How does a small protein grip a surface where hydrophobic side chains and exposed backbone lie among charged groups? This site on a Pseudomonadota NlpC/P60 domain-containing protein poses that problem: a binder must cover the greasy parts without leaving polar atoms buried and unpaired.

Target sequence: MRSSILAIFLSLSCLATAPCQADQVAEDFHTVRQQLADEPSLLERTGESAEKAAERALAFIGIRYRRGGSSPETGFDCSGLVNHVFKSVGTVLPRTAREMSHRGETVHKDELQPGDLVFFNTMRRAFSHVGIYLGNQQFVHAPASGGKVRIDDLREKYWGKRYNGARRIDGI

Starting minibinder, 70 residues in three helices: QRLEDMTRAQKRAKMVAILRYLRDHDGPGEDFSDEAHDAKRLSLAREAFRLYKMYPADDMPEILAEADAQ

Predicted starting complex, target first:
Amino acid sequence: MRSSILAIFLSLSCLATAPCQADQVAEDFHTVRQQLADEPSLLERTGESAEKAAERALAFIGIRYRRGGSSPETGFDCSGLVNHVFKSVGTVLPRTAREMSHRGETVHKDELQPGDLVFFNTMRRAFSHVGIYLGNQQFVHAPASGGKVRIDDLREKYWGKRYNGARRIDGI
Amino acid sequence: QRLEDMTRAQKRAKMVAILRYLRDHDGPGEDFSDEAHDAKRLSLAREAFRLYKMYPADDMPEILAEADAQ
Repeated sequence: MRSSILAIFLSLSCLATAPCQADQVAEDFHTVRQQLADEPSLLERTGESAEKAAERALAFIGIRYRRGGSSPETGFDCSGLVNHVFKSVGTVLPRTAREMSHRGETVHKDELQPGDLVFFNTMRRAFSHVGIYLGNQQFVHAPASGGKVRIDDLREKYWGKRYNGARRIDGI
Repeated sequence: QRLEDMTRAQKRAKMVAILRYLRDHDGPGEDFSDEAHDAKRLSLAREAFRLYKMYPADDMPEILAEADAQ
């Protein structure tokens, strides 16, 4: 059996003939599904984890901005928040916004989904700021010194003008 | 009351209340145990995210402005 989904625990092995070992194609469906603990495709599982990241990020609203900060106790800078949130859903990202901009797949602005990373040029440097997309043209981020983790809108002039691309993180 | 049964005005008010609560109760070193505080924030985050999935994008800037106005 051969389809888009691999299978692991097809216990019924074809011992009738060795050449039918290629029919362990059925293994392909169930093997991958069982190995991944669920049948959803990698893309569906990735979307589910990314959506969880967007949800988790909301729990940090109000935590103070702290340059170099990576935890709710110390406060967060922009990439520290993103790093912390994604770690909590099983994905380790690099520490800086610029490094994060090289991870995953590029996402066109009109294809944004919750959990996508959104990047901005805030200091005359591409990819100098990062947030987590929530849907509805909005993202959560740690904005700057004196600020707190909050939601801002991509349609707002300041953020819209500085928008610098998006990334969808694989394997979460 | 279930979120899908709420009116648009009720959903807006609930979103504003959640965002204000999260902004104003940022630390665990307060009246709650750290576990109770974390559980409440996660519950509110989950609820806010459901509202995000239900709300028209055009209304969100006004909701954010209202939440910040306090």

Each mutation's effect is inferred from how a structure prediction model rates the interface, so structures and outcomes alike are computed, not measured. Every variant is built on and compared with the incumbent, the best design so far.

## Positions 22 and 57

What does Leu22Gln + Ala57Trp do? Leu22, in the binder's first helix, rests on target Ile61, while Ala57, in the third, touches target Asn136 and makes a backbone hydrogen bond to Arg155.

The variant is predicted to bind far worse and is dropped. Gln22 bonds to the backbone of target Leu58, and Trp57 merely grazes target Gln138. Losing the original contacts at either position could be responsible.

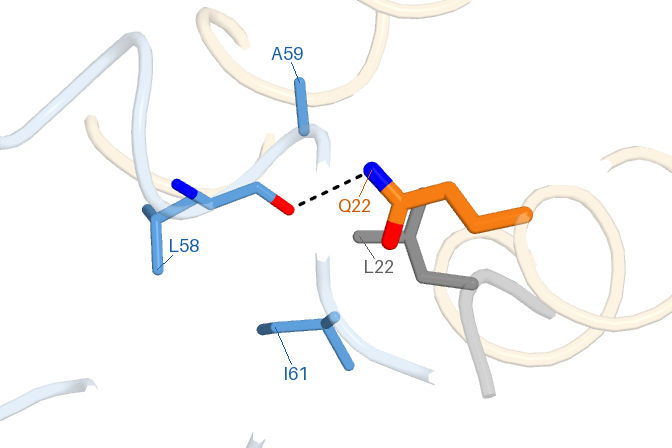
Leu22Gln beside target Leu58, Ala59 and Ile61, with the old side chain gray, the new one orange and target residues blue. Only one of the repeated predictions is pictured each time, with dashes for its possible hydrogen bonds; the discussion ignores those that don't recur across predictions.

## Positions 45 and 52

How does the second helix respond to Ala45Trp + Tyr52Asn? Ala45 lies against target Leu58 and Ala59. Tyr52 covers target Leu134 and Ile151 and hydrogen bonds to Gln138 and Asn136.

Predicted binding is much weaker, so the incumbent stays. The variant cannot be placed reliably, leaving its contacts unknown. Tryptophan may overfill alanine's space, or asparagine may suit the hydrophobic surface poorly.

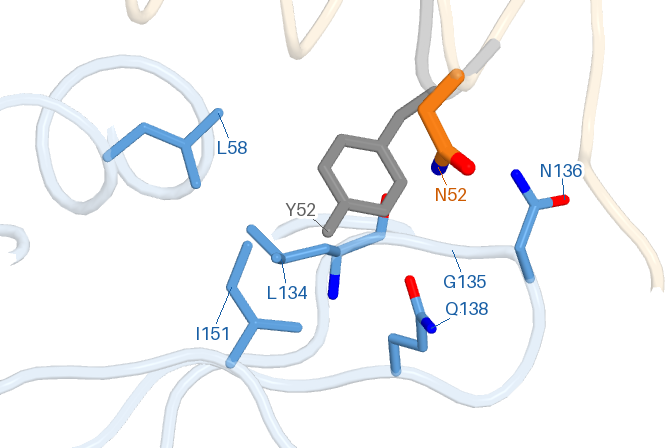
Tyr52Asn, with the variant overlaid on the earlier pose, near target Leu134, Asn136, Gln138 and Ile151.

## Position 23

Arg23, in the first helix, only brushes target Ile61, Gly62 and Lys148. What follows from Arg23Ile?

This variant is predicted to bind better and becomes the incumbent. Ile23 settles against target Ile61, although binder Ala57 loses its packing on target Asn136. A hydrophobic neighbor probably suits Ile61, and removing a positive charge near Lys148 may also help.

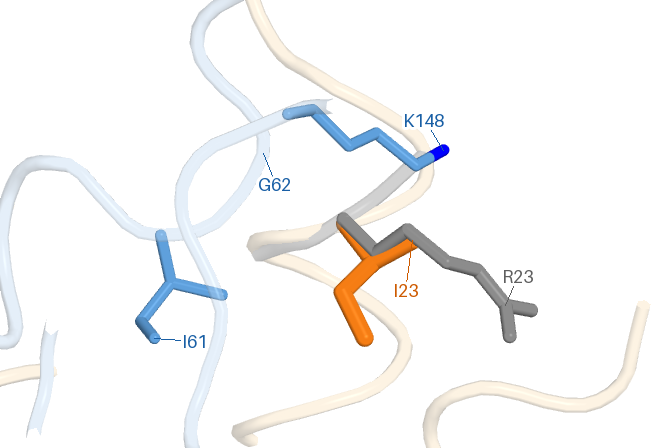
Arg23Ile with target Ile61, Gly62 and Lys148.

## Positions 52 and 64

What happens when side chains shrink in Tyr52Val + Leu64Val? Tyr52 now lies along target Leu134, Gly135 and Asn136, hydrogen bonding to Gly135 and Gln138. Leu64, in the third helix, touches target Ile151.

The pair is predicted to bind more tightly, and both mutations are kept. Val52 meets target Leu134 and Gln138 and makes a backbone hydrogen bond to Asn136, while Val64 skims target Arg150 and Ile151. Binder Lys53 and Ala57 gain backbone bonds to the target, though Ile23 loses its packing. Smaller side chains may let the backbone sit closer, but neither mutation can be credited alone.

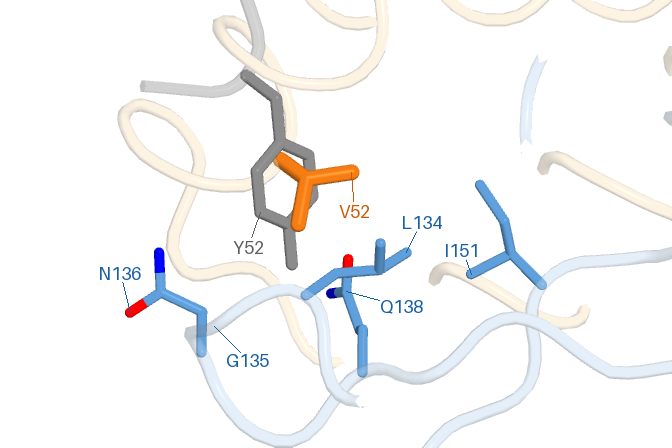
Tyr52Val among target Leu134, Gly135, Asn136, Gln138 and Ile151.

## Position 32

Does Phe32Val matter, given that this loop phenylalanine leans on target Arg56 and Phe60?

Predicted binding hardly moves, and Phe32 stays. Valine finds no lasting contact, which suggests that the ring contributes little in this pose.

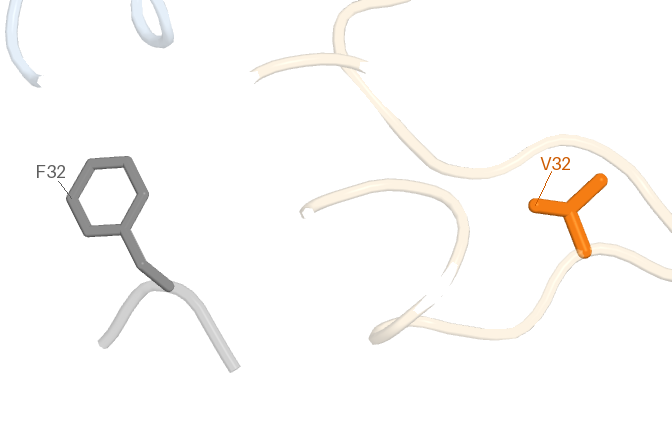
Phe32Val, with the old binder overlaid on the new pose.

## Positions 46 and 54

In the second helix, Arg46 forms a salt bridge with target Glu55, and Met54 scarcely reaches target Asn136. How does Arg46Pro + Met54Gln fare?

It is predicted to bind far more weakly and is discarded. Pro46 touches Glu55 without the salt bridge, and Gln54 remains peripheral. Proline is the likelier culprit, since it lacks the amide hydrogen a helix needs, but its effect is not isolated.

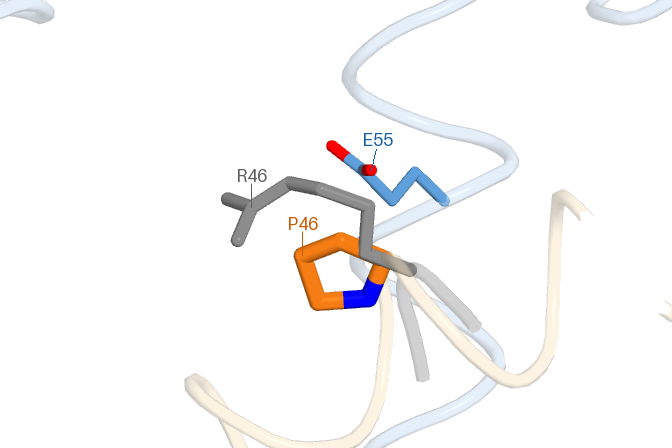
Arg46Pro opposite target Glu55.

## Positions 26 and 38

Neither Asp26, in the first helix, nor Asp38, in the second, holds a steady target contact in the incumbent. What comes of Asp26Ser + Asp38Met?

Tighter binding is predicted, and both mutations carry forward. Ser26 fits against target Gly62 and Ile63, Met38 reaches target Phe60, and binder Phe32 gains target Ile63 and Pro72. Uncharged side chains are probably easier to bury here than carboxylates, though their separate contributions are unknown.

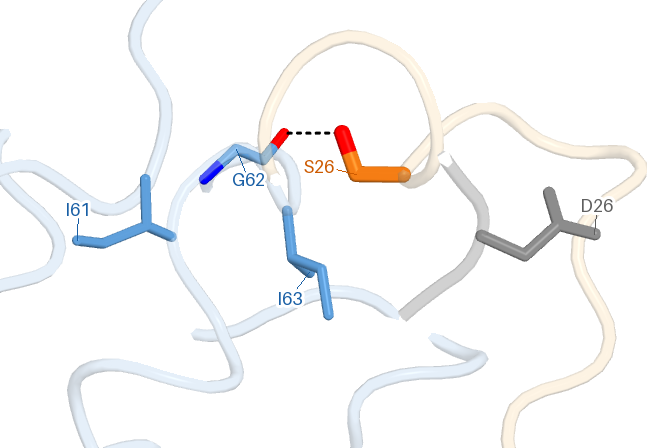
Asp26Ser beside target Ile61, Gly62 and Ile63.

## Position 55

What does Tyr55Leu change in the loop before the third helix, where tyrosine just grazes target Asn136?

The leucine variant is predicted to bind better and takes over as incumbent. Leu55 makes a backbone hydrogen bond to Asn136 as binder Lys53 loses its own. That exchange does not clearly explain the gain.

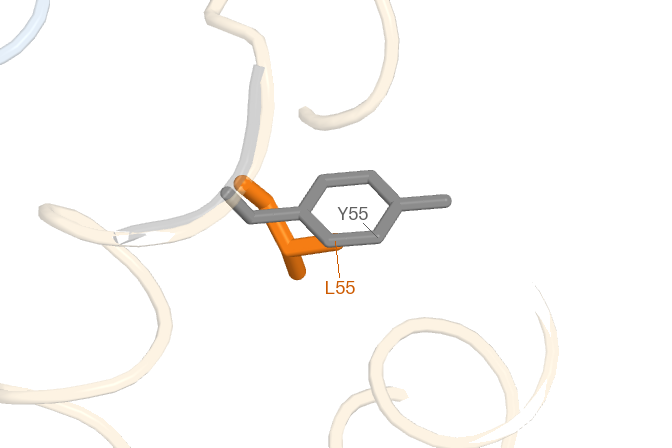
Tyr55Leu in close-up.

## Positions 56 and 61

Loop residue Pro56 lightly touches target Asn136, and Pro61, in the third helix, sits on target Asp153. What is the effect of Pro56His + Pro61His?

The prediction is about level, so both prolines remain. His56 stays marginal and His61 has no stable partner, suggesting that the Asp153 contact is dispensable.

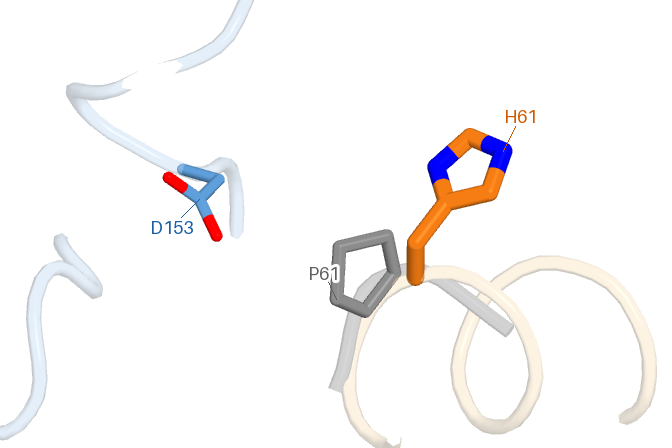
Pro61His near target Asp153.

## Position 22

How does Leu22Val affect the first helix's hold on target Ile61, which leucine touches?

The variant is predicted to bind about as well and is not adopted. Valine still reaches Ile61, so a shorter hydrophobic side chain seems sufficient.

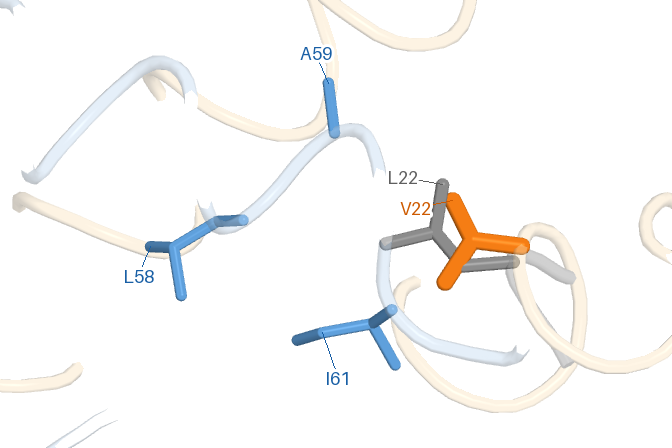
Leu22Val with target Leu58, Ala59 and Ile61.

## Positions 32 and 38

Phe32 now contacts target Ile63 and Pro72, and Met38 contacts target Phe60. What if both become branched, through Phe32Val + Met38Ile?

Little changes in predicted binding, and the incumbent stands. Both replacements keep those partners, while binder Ser33 gains a hydrogen bond to target Glu73. This patch appears to accept different hydrophobic shapes.

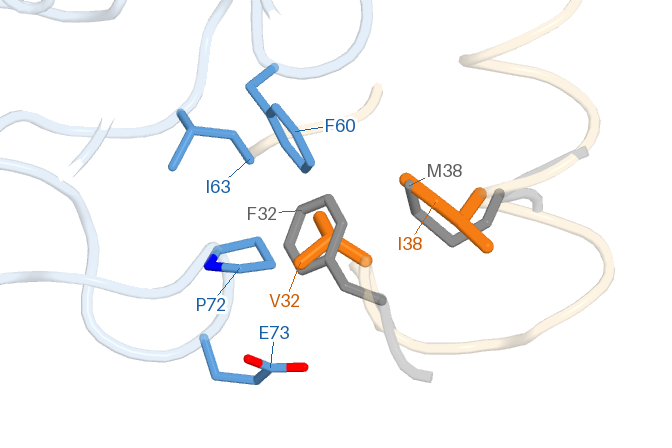
Phe32Val + Met38Ile with target Phe60, Ile63, Pro72 and Glu73.

## Positions 56 and 61 again

What about Pro56Thr + Pro61His, with Pro56 at the fringe of target Asn136 and Pro61 against target Asp153?

This pair is predicted to bind much like the incumbent and is set aside. Thr56 remains peripheral, while His61 hydrogen bonds to target Glu156. Such a bond may gain little over bonding to water.

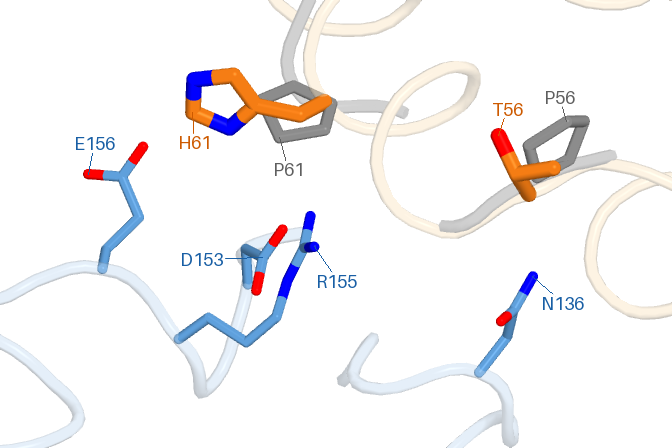
Pro56Thr + Pro61His with target Asn136, Asp153, Arg155 and Glu156.

## Position 58

Asp58, in the third helix, forms a salt bridge with target Arg155. What happens when Asp58Leu removes the charge?

Predicted affinity is essentially unchanged, and aspartate stays. Leucine lies against Arg155, so either packing compensates or the salt bridge is worth little.

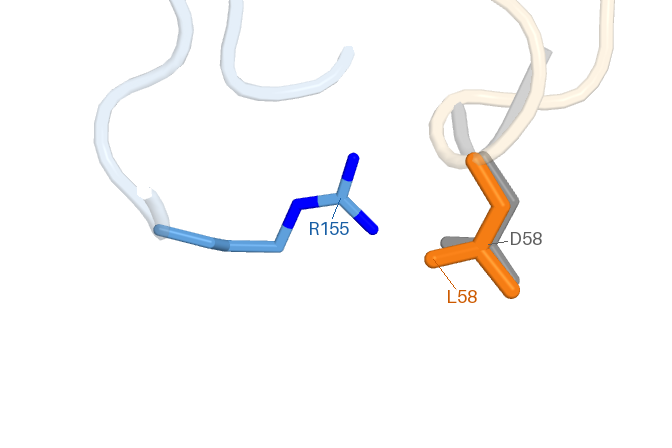
Asp58Leu beside target Arg155.

## Position 57

How does Ala57Gln play out, where alanine touches target Asn136 and makes a backbone hydrogen bond to Arg155?

It is predicted to bind about equally well, leaving Ala57 in place. Glutamine keeps both interactions and adds packing on Arg155. The backbone bond may matter more than extra side-chain contact.

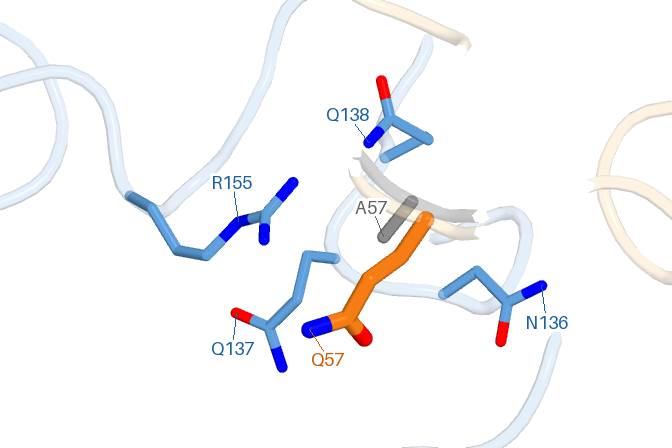
Ala57Gln with target Asn136, Gln137, Gln138 and Arg155.

## Position 49

Phe49, in the second helix, nestles among target Glu51, Ala54, Glu55, Leu58, Pro114 and Leu134. What does Phe49Met do?

Binding is predicted to be similar, and phenylalanine is retained. Methionine gives up Glu55 and Pro114 but keeps the rest, while binder Ala45 picks up Glu55. Hydrophobic bulk apparently serves here without an aromatic ring.

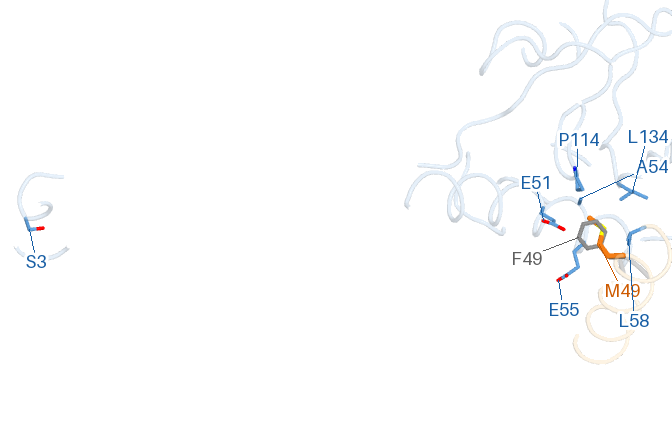
Phe49Met among target Glu51, Ala54, Glu55, Leu58, Pro114 and Leu134.

## Position 46

What results from Arg46Asn, now that arginine simply rests against target Glu55?

The variant is predicted to bind about as tightly, so Arg46 stays. Asparagine touches Glu55 and hydrogen bonds to it. A positive charge seems unnecessary, supporting helix disruption as the explanation for the earlier proline variant.

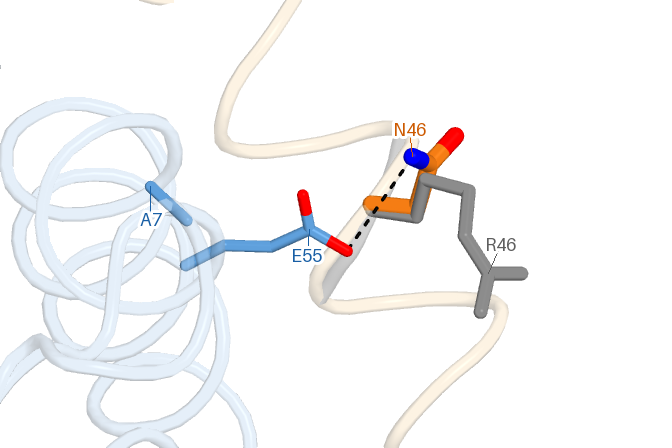
Arg46Asn with target Ala7 and Glu55.

## Positions 58 and 61

Asp58 pairs with target Arg155, and Pro61 meets target Asp153. How does Asp58Glu + Pro61Leu compare?

No real difference in binding is predicted, and neither mutation is kept. Glu58 loses the salt bridge, Leu61 spans target Asp153 and Glu156, and binder Ala57 and Met60 shed some packing. These changes may cancel, or each may be minor.

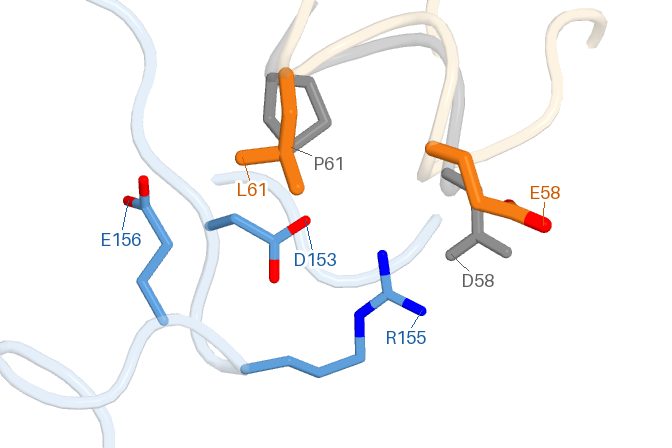
Asp58Glu + Pro61Leu with target Asp153, Arg155 and Glu156.

## What the target wants

The best design carries Arg23Ile + Asp26Ser + Asp38Met + Tyr52Val + Tyr55Leu + Leu64Val. It is predicted to bind far better than the start, with a confidently modelled interface.

Final sequence: QRLEDMTRAQKRAKMVAILRYLIDHSGPGEDFSDEAHMAKRLSLAREAFRLVKMLPADDMPEIVAEADAQ

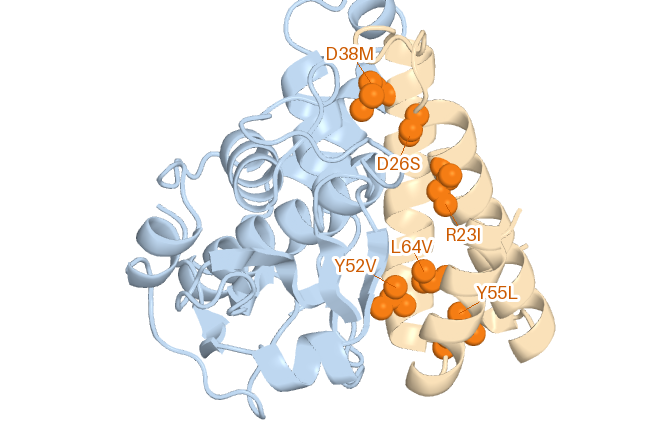
The final complex, with the target pale blue, the binder pale orange and side chains that differ from the start as orange spheres.

The predictions favor an interface centered on the binder's second helix: small Ala45 against target Leu58 and Ala59, phenylalanine or methionine at 49, and compact Val52 on target Leu134 and Gln138, accompanied by Val64 in the third helix. Binder Arg41 bonds to the target backbone and Lys53 pairs with target Glu51, though neither is tested by mutation.

On one flank, the predictions favor hydrophobic residues at binder positions 22, 23, 32 and 38 and a small, uncharged one at 26, around target Phe60, Ile61 and Ile63. On the other, they favor leucine at 55 and backbone hydrogen bonds to target Asn136 and Arg155, while binder positions 56, 58 and 61 tolerate varied side chains.

The mutations to avoid are proline at 46, tryptophan at 45 or 57, and polar replacements at 22 or 52, although each is implicated only as part of a pair.